# Shaping a nanobody against cytosolic carboxypeptidase 1-like protein

The target is a mammalian cytosolic carboxypeptidase 1-like protein, possibly a single domain of it.

Target sequence: MSKLKVVSEKSLTNNSRIVGLLAQLEKINTESAESDNARYVTSKILHLAQSQEKTRREMTAKGSTGMEVLLSTLENTKDLQTTLNILCILVELVSAGKFC

Starting nanobody: EVQLVESGGGVVQPGGSLRLSCAASGFPISSAMMYWYRQAAGIERELIASIGISGGLLYADSVKGRFTISRDNSENTMYLQMNSLRAEDTGLYYCVKQLRRYERGSRGRGVWGQGTLVTVSS

Folding the sequences together gives this model.
Amino acid sequence: MSKLKVVSEKSLTNNSRIVGLLAQLEKINTESAESDNARYVTSKILHLAQSQEKTRREMTAKGSTGMEVLLSTLENTKDLQTTLNILCILVELVSAGKFC
Amino acid sequence: EVQLVESGGGVVQPGGSLRLSCAASGFPISSAMMYWYRQAAGIERELIASIGISGGLLYADSVKGRFTISRDNSENTMYLQMNSLRAEDTGLYYCVKQLRRYERGSRGRGVWGQGTLVTVSS
Repeated sequence: MSKLKVVSEKSLTNNSRIVGLLAQLEKINTESAESDNARYVTSKILHLAQSQEKTRREMTAKGSTGMEVLLSTLENTKDLQTTLNILCILVELVSAGKFC
Repeated sequence: EVQLVESGGGVVQPGGSLRLSCAASGFPISSAMMYWYRQAAGIERELIASIGISGGLLYADSVKGRFTISRDNSENTMYLQMNSLRAEDTGLYYCVKQLRRYERGSRGRGVWGQGTLVTVSS
């Protein structure tokens, strides 16, 4: 009696990845002034926002912390690259045409 | 003066539930981003849940679906409902208020409570 378990799909949920990255930013905003960690995390968020409409929609959705976390990071950071990454993320969120 | 006091920790069996409270004073709890952190012995602190000023929520993957953050603005209190507890949830649980740039001085980026201990063991 052979039992073949067919596992369909290799879908990675983008919500899990973006949520984890946002949690890392919140930790930085609460605990540390280490701008190098925020640089890496914001670069990963930027990549997802550039490549995935679902990420853009989730970050701007009502009930999401996404925008608040980005703005808090912008307020806290002294790192130019982190600032540029966040500004680029914001441009992606606005220029993707999803306002409503 | 801004103060946060956690309560509700205790000993519980695996699969059990606890509800933690964070009583805030010195500011309206709805005016700041608020967090729950936990720390097990020998491990760095883990941010597990947050609630934003607009009410936006975020959970760490390790607790998503089992823990619920909420607040009651009329009681100026934040809560963490913890269900389906596991041994790895054992640790000291902290409530944290984010400090805005104008609030910081030498206090760093957050105001931390003293913590409430949660022990999940048989």

The site is mostly helical. It includes the target's hydrophobic V19, L22 and A23, its acidic E26, E31, E68 and E75, and polar residues such as T30, T65 and N76. Numbering runs sequentially along each chain, without an antibody scheme.

Every structure and binding effect here is computed, not measured. Each candidate makes swaps in the current lead, the best nanobody so far.

## Candidate 1

The swap is G to T at position 52 in CDR2, where glycine grazes target T65 and E68. Carrying it, the binder is predicted to bind better than the start, and it becomes the current lead. Threonine rests against both residues and hydrogen-bonds to E68, probably filling a small gap.

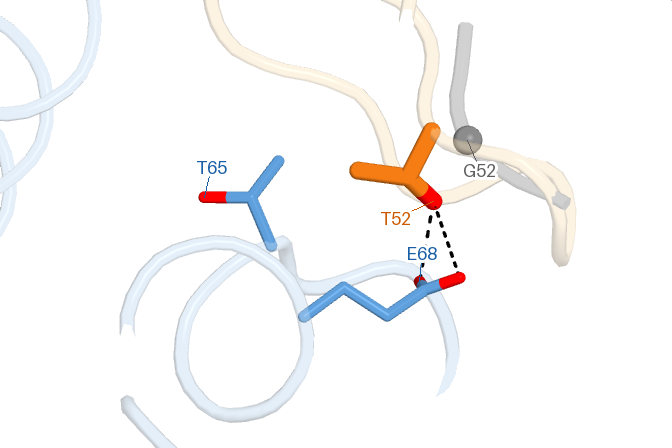
G to T at position 52 beside target T65 and E68, with the old side chain gray, the new orange and the target blue. These views use one predicted model apiece and draw its polar contacts as dashes; only those that persist from model to model count as bonds in the text.

## Candidate 2

This pairs L to P at position 58 with Y to R at position 59. In CDR2, leucine covers target V19, L22 and A23, while tyrosine brushes V19. With these swaps, the complex is predicted to form far less readily. Arginine gains a salt bridge to target E26, but proline makes no steady contact. Uncovering the hydrophobic patch may outweigh the gain.

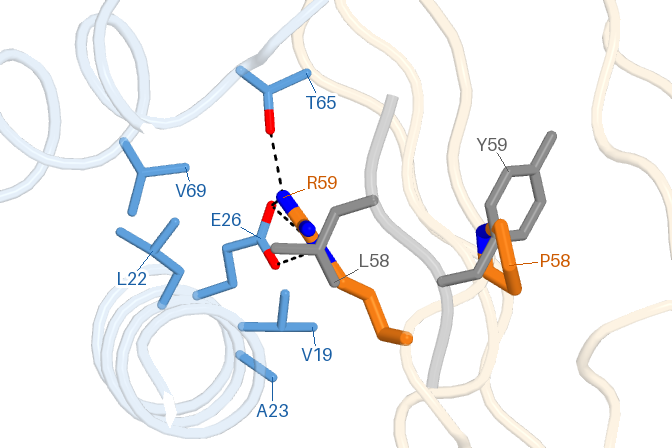
L to P at position 58 and Y to R at position 59, near target V19, L22, A23 and E26.

## Candidate 3

The swaps are Y to F at position 35 in CDR1 and G to Q at position 56 in CDR2. Tyrosine lies against target E26 and T30, and glycine skims G63, S64, T65 and E68. Predicted engagement of the target wanes sharply. No reliable pose emerges, so contacts cannot explain the loss.

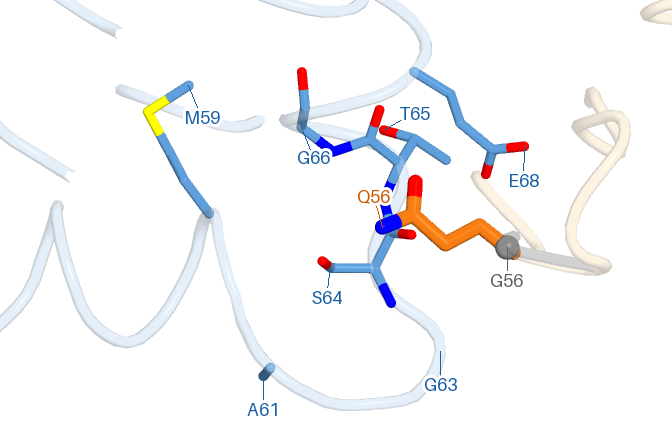
G to Q at position 56, overlaid on the earlier pose near target G63, S64, T65 and E68.

## Candidate 4

Next come I to W at position 53 and S to R at position 54, where both CDR2 residues hydrogen-bond to target E68. On this prediction, the pair would make binding stronger, and both swaps are kept. The backbone bonds survive and both new residues press against E68, tryptophan adding a hydrogen bond and arginine a salt bridge. Enclosing the glutamate more fully may help, though neither swap can take sole credit.

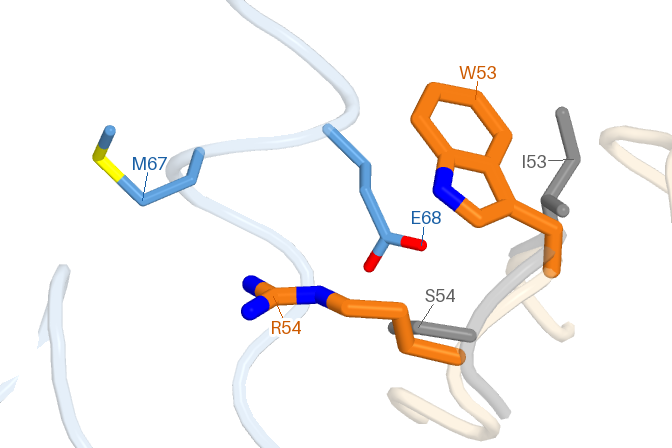
I to W at position 53 and S to R at position 54, beside target M67 and E68.

## Candidate 5

Consider T to R at position 52 with G to A at position 108 in CDR3. Threonine sits against target T65 and E68, and glycine grazes T30 and E31. The pair greatly worsens predicted binding. Arginine reaches target E26, but binder W53 loses a hydrogen bond and R54 its salt bridge to target E68. Alanine finds no steady partner. The long arginine may unsettle a spot that suits threonine.

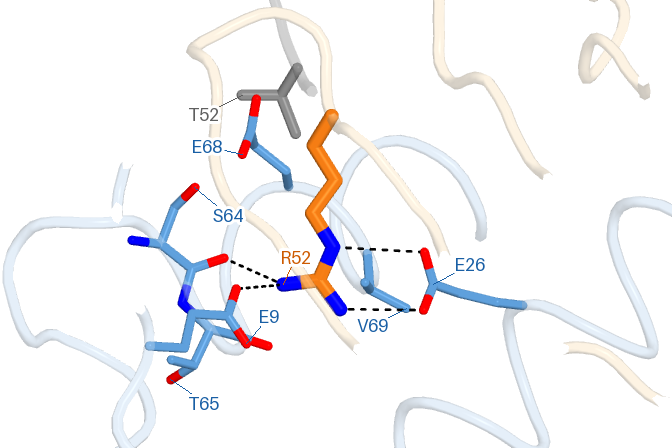
T to R at position 52, near target E26, T65 and E68.

## Candidate 6

Here Y to M at position 35 accompanies L to A at position 58. Tyrosine contacts target E26 and T30, and leucine covers the hydrophobic patch. Carrying both swaps, the binder is expected to bind worse than the current lead. Methionine keeps only T30, and alanine leaves the patch for target T65. Lost packing at either position could be responsible.

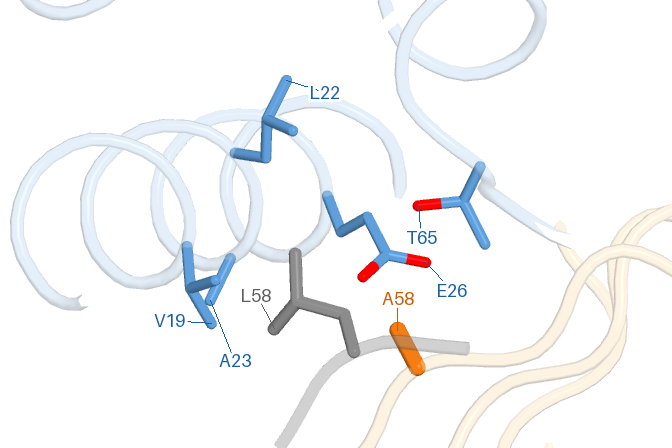
L to A at position 58, with target V19, L22, A23 and T65.

## Candidate 7

The swap is G to H at position 110 in CDR3, where glycine lightly touches target T30. Upon this change, the modelled complex forms far less readily. Histidine leans on T30 and bonds to its backbone, but binder R45, L58 and Y59 lose contacts with target E31, V19 and N15, respectively. The bulky ring may shift the whole nanobody.

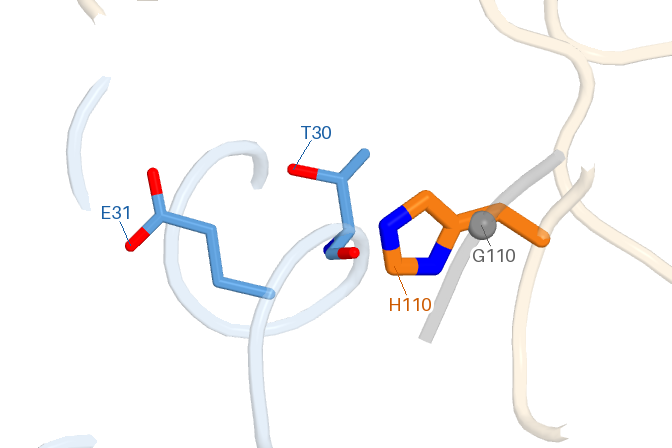
G to H at position 110, beside target T30 and E31.

## Candidate 8

This tries R to H at position 107, a CDR3 residue that just reaches target T30. Predicted engagement stays about the same, and the swap is not kept. Histidine has no steady contact, suggesting a peripheral position. Binder R45 again loses its salt bridge to target E31, so that bridge seems dispensable.

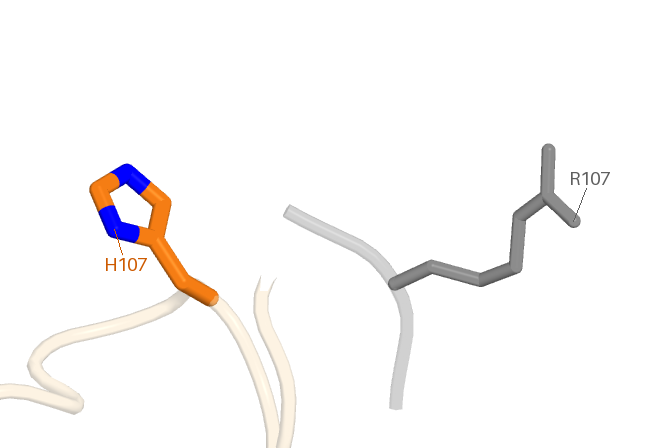
R to H at position 107, with the old binder overlaid on the new pose.

## Candidate 9

The swaps are R to Q at position 54, which bridges to target E68, and L to V at position 58, over the hydrophobic patch. On this prediction, they would make binding far weaker. Glutamine keeps the packing and backbone bond but loses the salt bridge, while valine trades the patch for target T65. Like proline and alanine, valine may lack the necessary reach, although position 58 never changes alone.

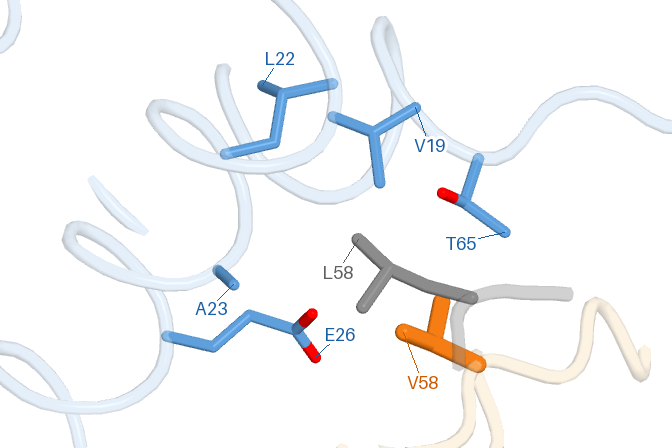
L to V at position 58, with target V19, L22, A23 and T65.

## Candidate 10

Consider W to K at position 53 with R to N at position 107. Tryptophan lies against target E68 and bonds to it, while arginine skims T30. Predicted binding worsens greatly. Lysine retains only the backbone bond, and asparagine makes no lasting contact. Since position 107 tolerates histidine, losing tryptophan's broad ring is the likelier cause, despite lysine's complementary charge.

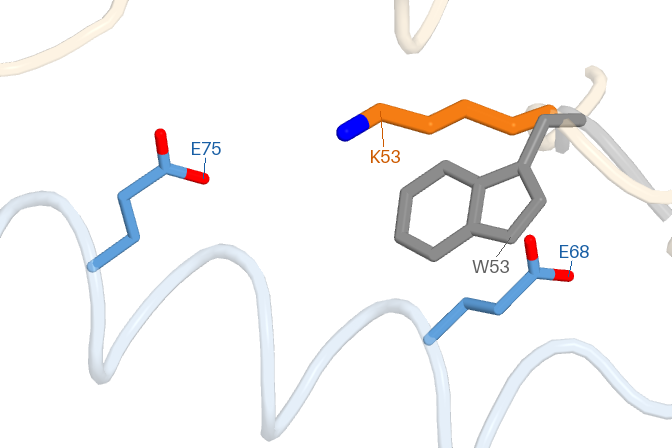
W to K at position 53, near target E68 and E75.

## Candidate 11

In CDR3, R to I at position 109 joins G to A at position 110. Arginine spreads over target N29, T30, S32, A33 and N76, and glycine grazes T30. Carrying these swaps, the binder is predicted to bind better, and it becomes the current lead. Isoleucine settles against N29, T30 and S32, and alanine against T30, while binder R104 gains a hydrogen bond to target N76. Compact nonpolar groups may fit well around threonine's methyl group, but their contributions cannot be separated.

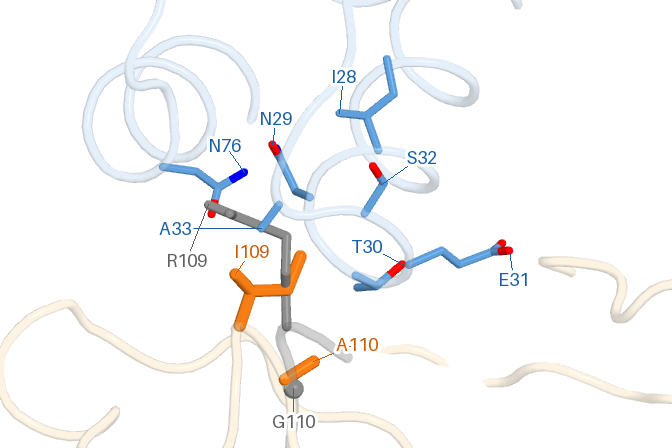
R to I at position 109 and G to A at position 110, around target N29, T30 and S32.

## Candidate 12

The swaps are S to N at position 50 in CDR2 and A to Q at position 110. Serine hydrogen-bonds to target E26, and alanine touches T30. Upon these changes, the complex is expected to form far less readily. There is no dependable pose to inspect, though crowding at position 110 would agree with the histidine result.

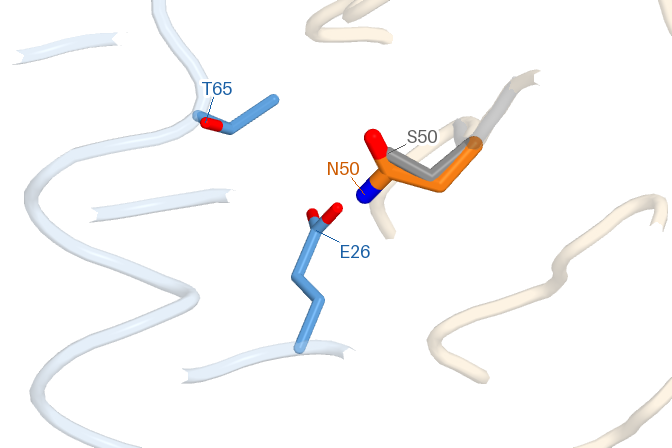
S to N at position 50, overlaid on the earlier pose beside target E26 and T65.

## Candidate 13

This makes one swap, R to K at position 104, where CDR3 hydrogen-bonds to target N76. Modelled engagement persists essentially unchanged, and the current lead keeps arginine. Lysine also bonds to N76, so either long donor apparently serves.

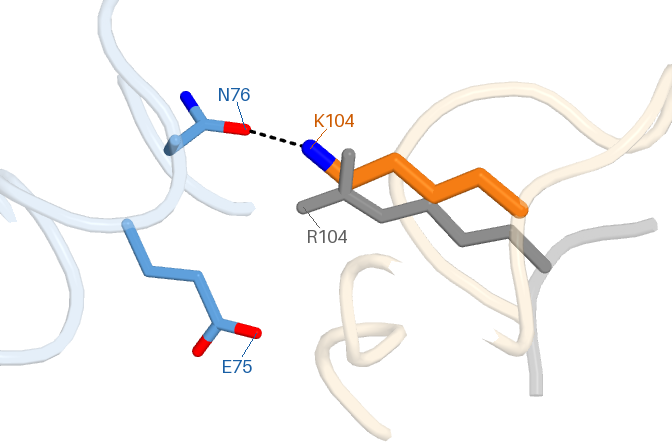
R to K at position 104, beside target E75 and N76.

## Candidate 14

Here S to R at position 50 comes with R to T at position 104. The old residues hydrogen-bond to target E26 and N76, respectively. On this prediction, the swaps would make binding weaker. Arginine forms a salt bridge with E26, but binder W53 and L57 lose backbone bonds to target E68 and G63, and threonine hardly reaches N76. Either a displaced CDR2 or the shortened side chain could explain this.

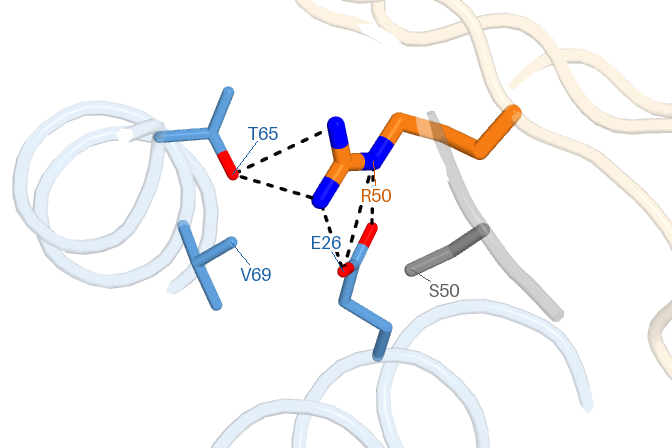
S to R at position 50, near target E26, T65 and V69.

## Candidate 15

Consider W to Y at position 53 with G to D at position 56. Tryptophan now contacts target E68 and L71, and glycine skims G63, S64 and T65. The pair makes predicted binding much worse. Tyrosine only brushes the target, while aspartate puts a negative charge close to E68. Lost packing and repulsion may both contribute.

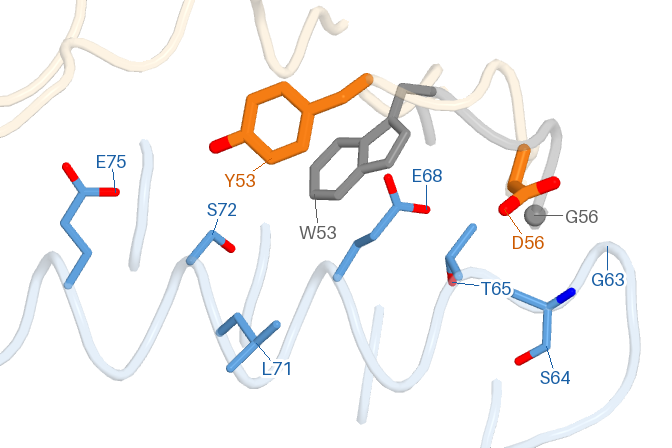
W to Y at position 53 and G to D at position 56, near target G63, T65, E68 and L71.

## Candidate 16

The swaps are R to K at position 54 and L to D at position 57, whose CDR2 backbones bond to target E68 and G63, respectively. Carrying both, the binder is predicted to bind much like the current lead, which stays. Lysine still rests on E68, and aspartate preserves the G63 bond, which needs no side chain. Several hydrogen bonds to E68 disappear, suggesting that packing there may matter more.

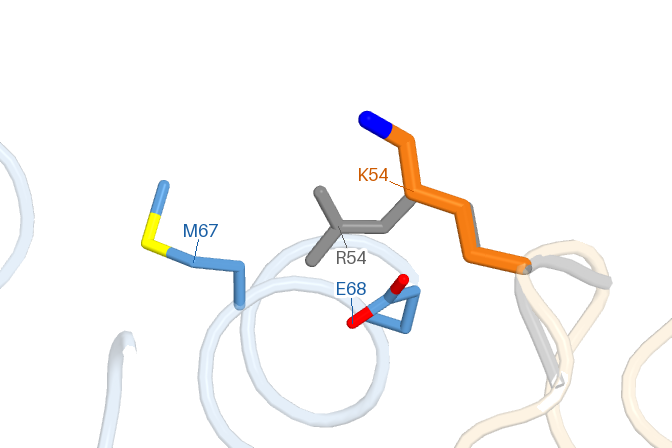
R to K at position 54, beside target M67 and E68.

## What this target wants

The best design is candidate 11, predicted to bind far better than the start. It carries the new residues T52, W53, R54, I109 and A110.

Final sequence: EVQLVESGGGVVQPGGSLRLSCAASGFPISSAMMYWYRQAAGIERELIASITWRGGLLYADSVKGRFTISRDNSENTMYLQMNSLRAEDTGLYYCVKQLRRYERGSRGIAVWGQGTLVTVSS

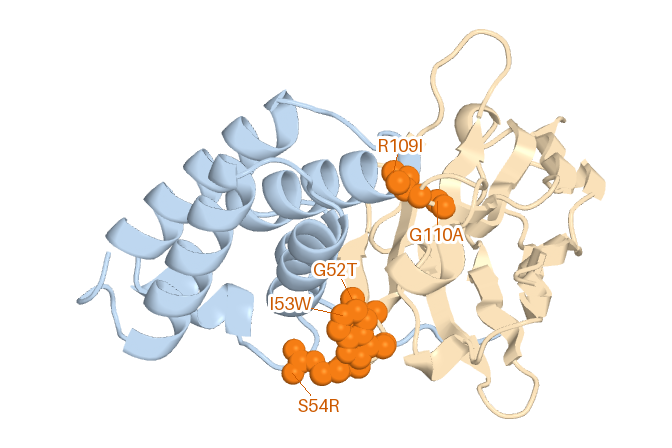
The final complex, with the target pale blue, the binder pale orange and side chains changed from the start as orange spheres.

The predictions favor close packing around target E68, using a small polar residue at binder position 52, tryptophan at 53 and a long basic residue at 54. They favor leucine at 58 over target V19, L22 and A23, and compact nonpolar residues at 109 and 110 against target T30. The best design also retains binder Y35 and S50 at target E26, binder R100 and R101 at target E75, and a long donor at 104 for target N76.

The predictions disfavor bulk at binder position 110. With less certainty, because the swaps come in pairs, they also disfavor larger residues at 50 and 56, arginine at 52, and replacing Y35, W53 or L58. Overall, they favor filling small gaps while preserving the existing fit over reaching for new salt bridges.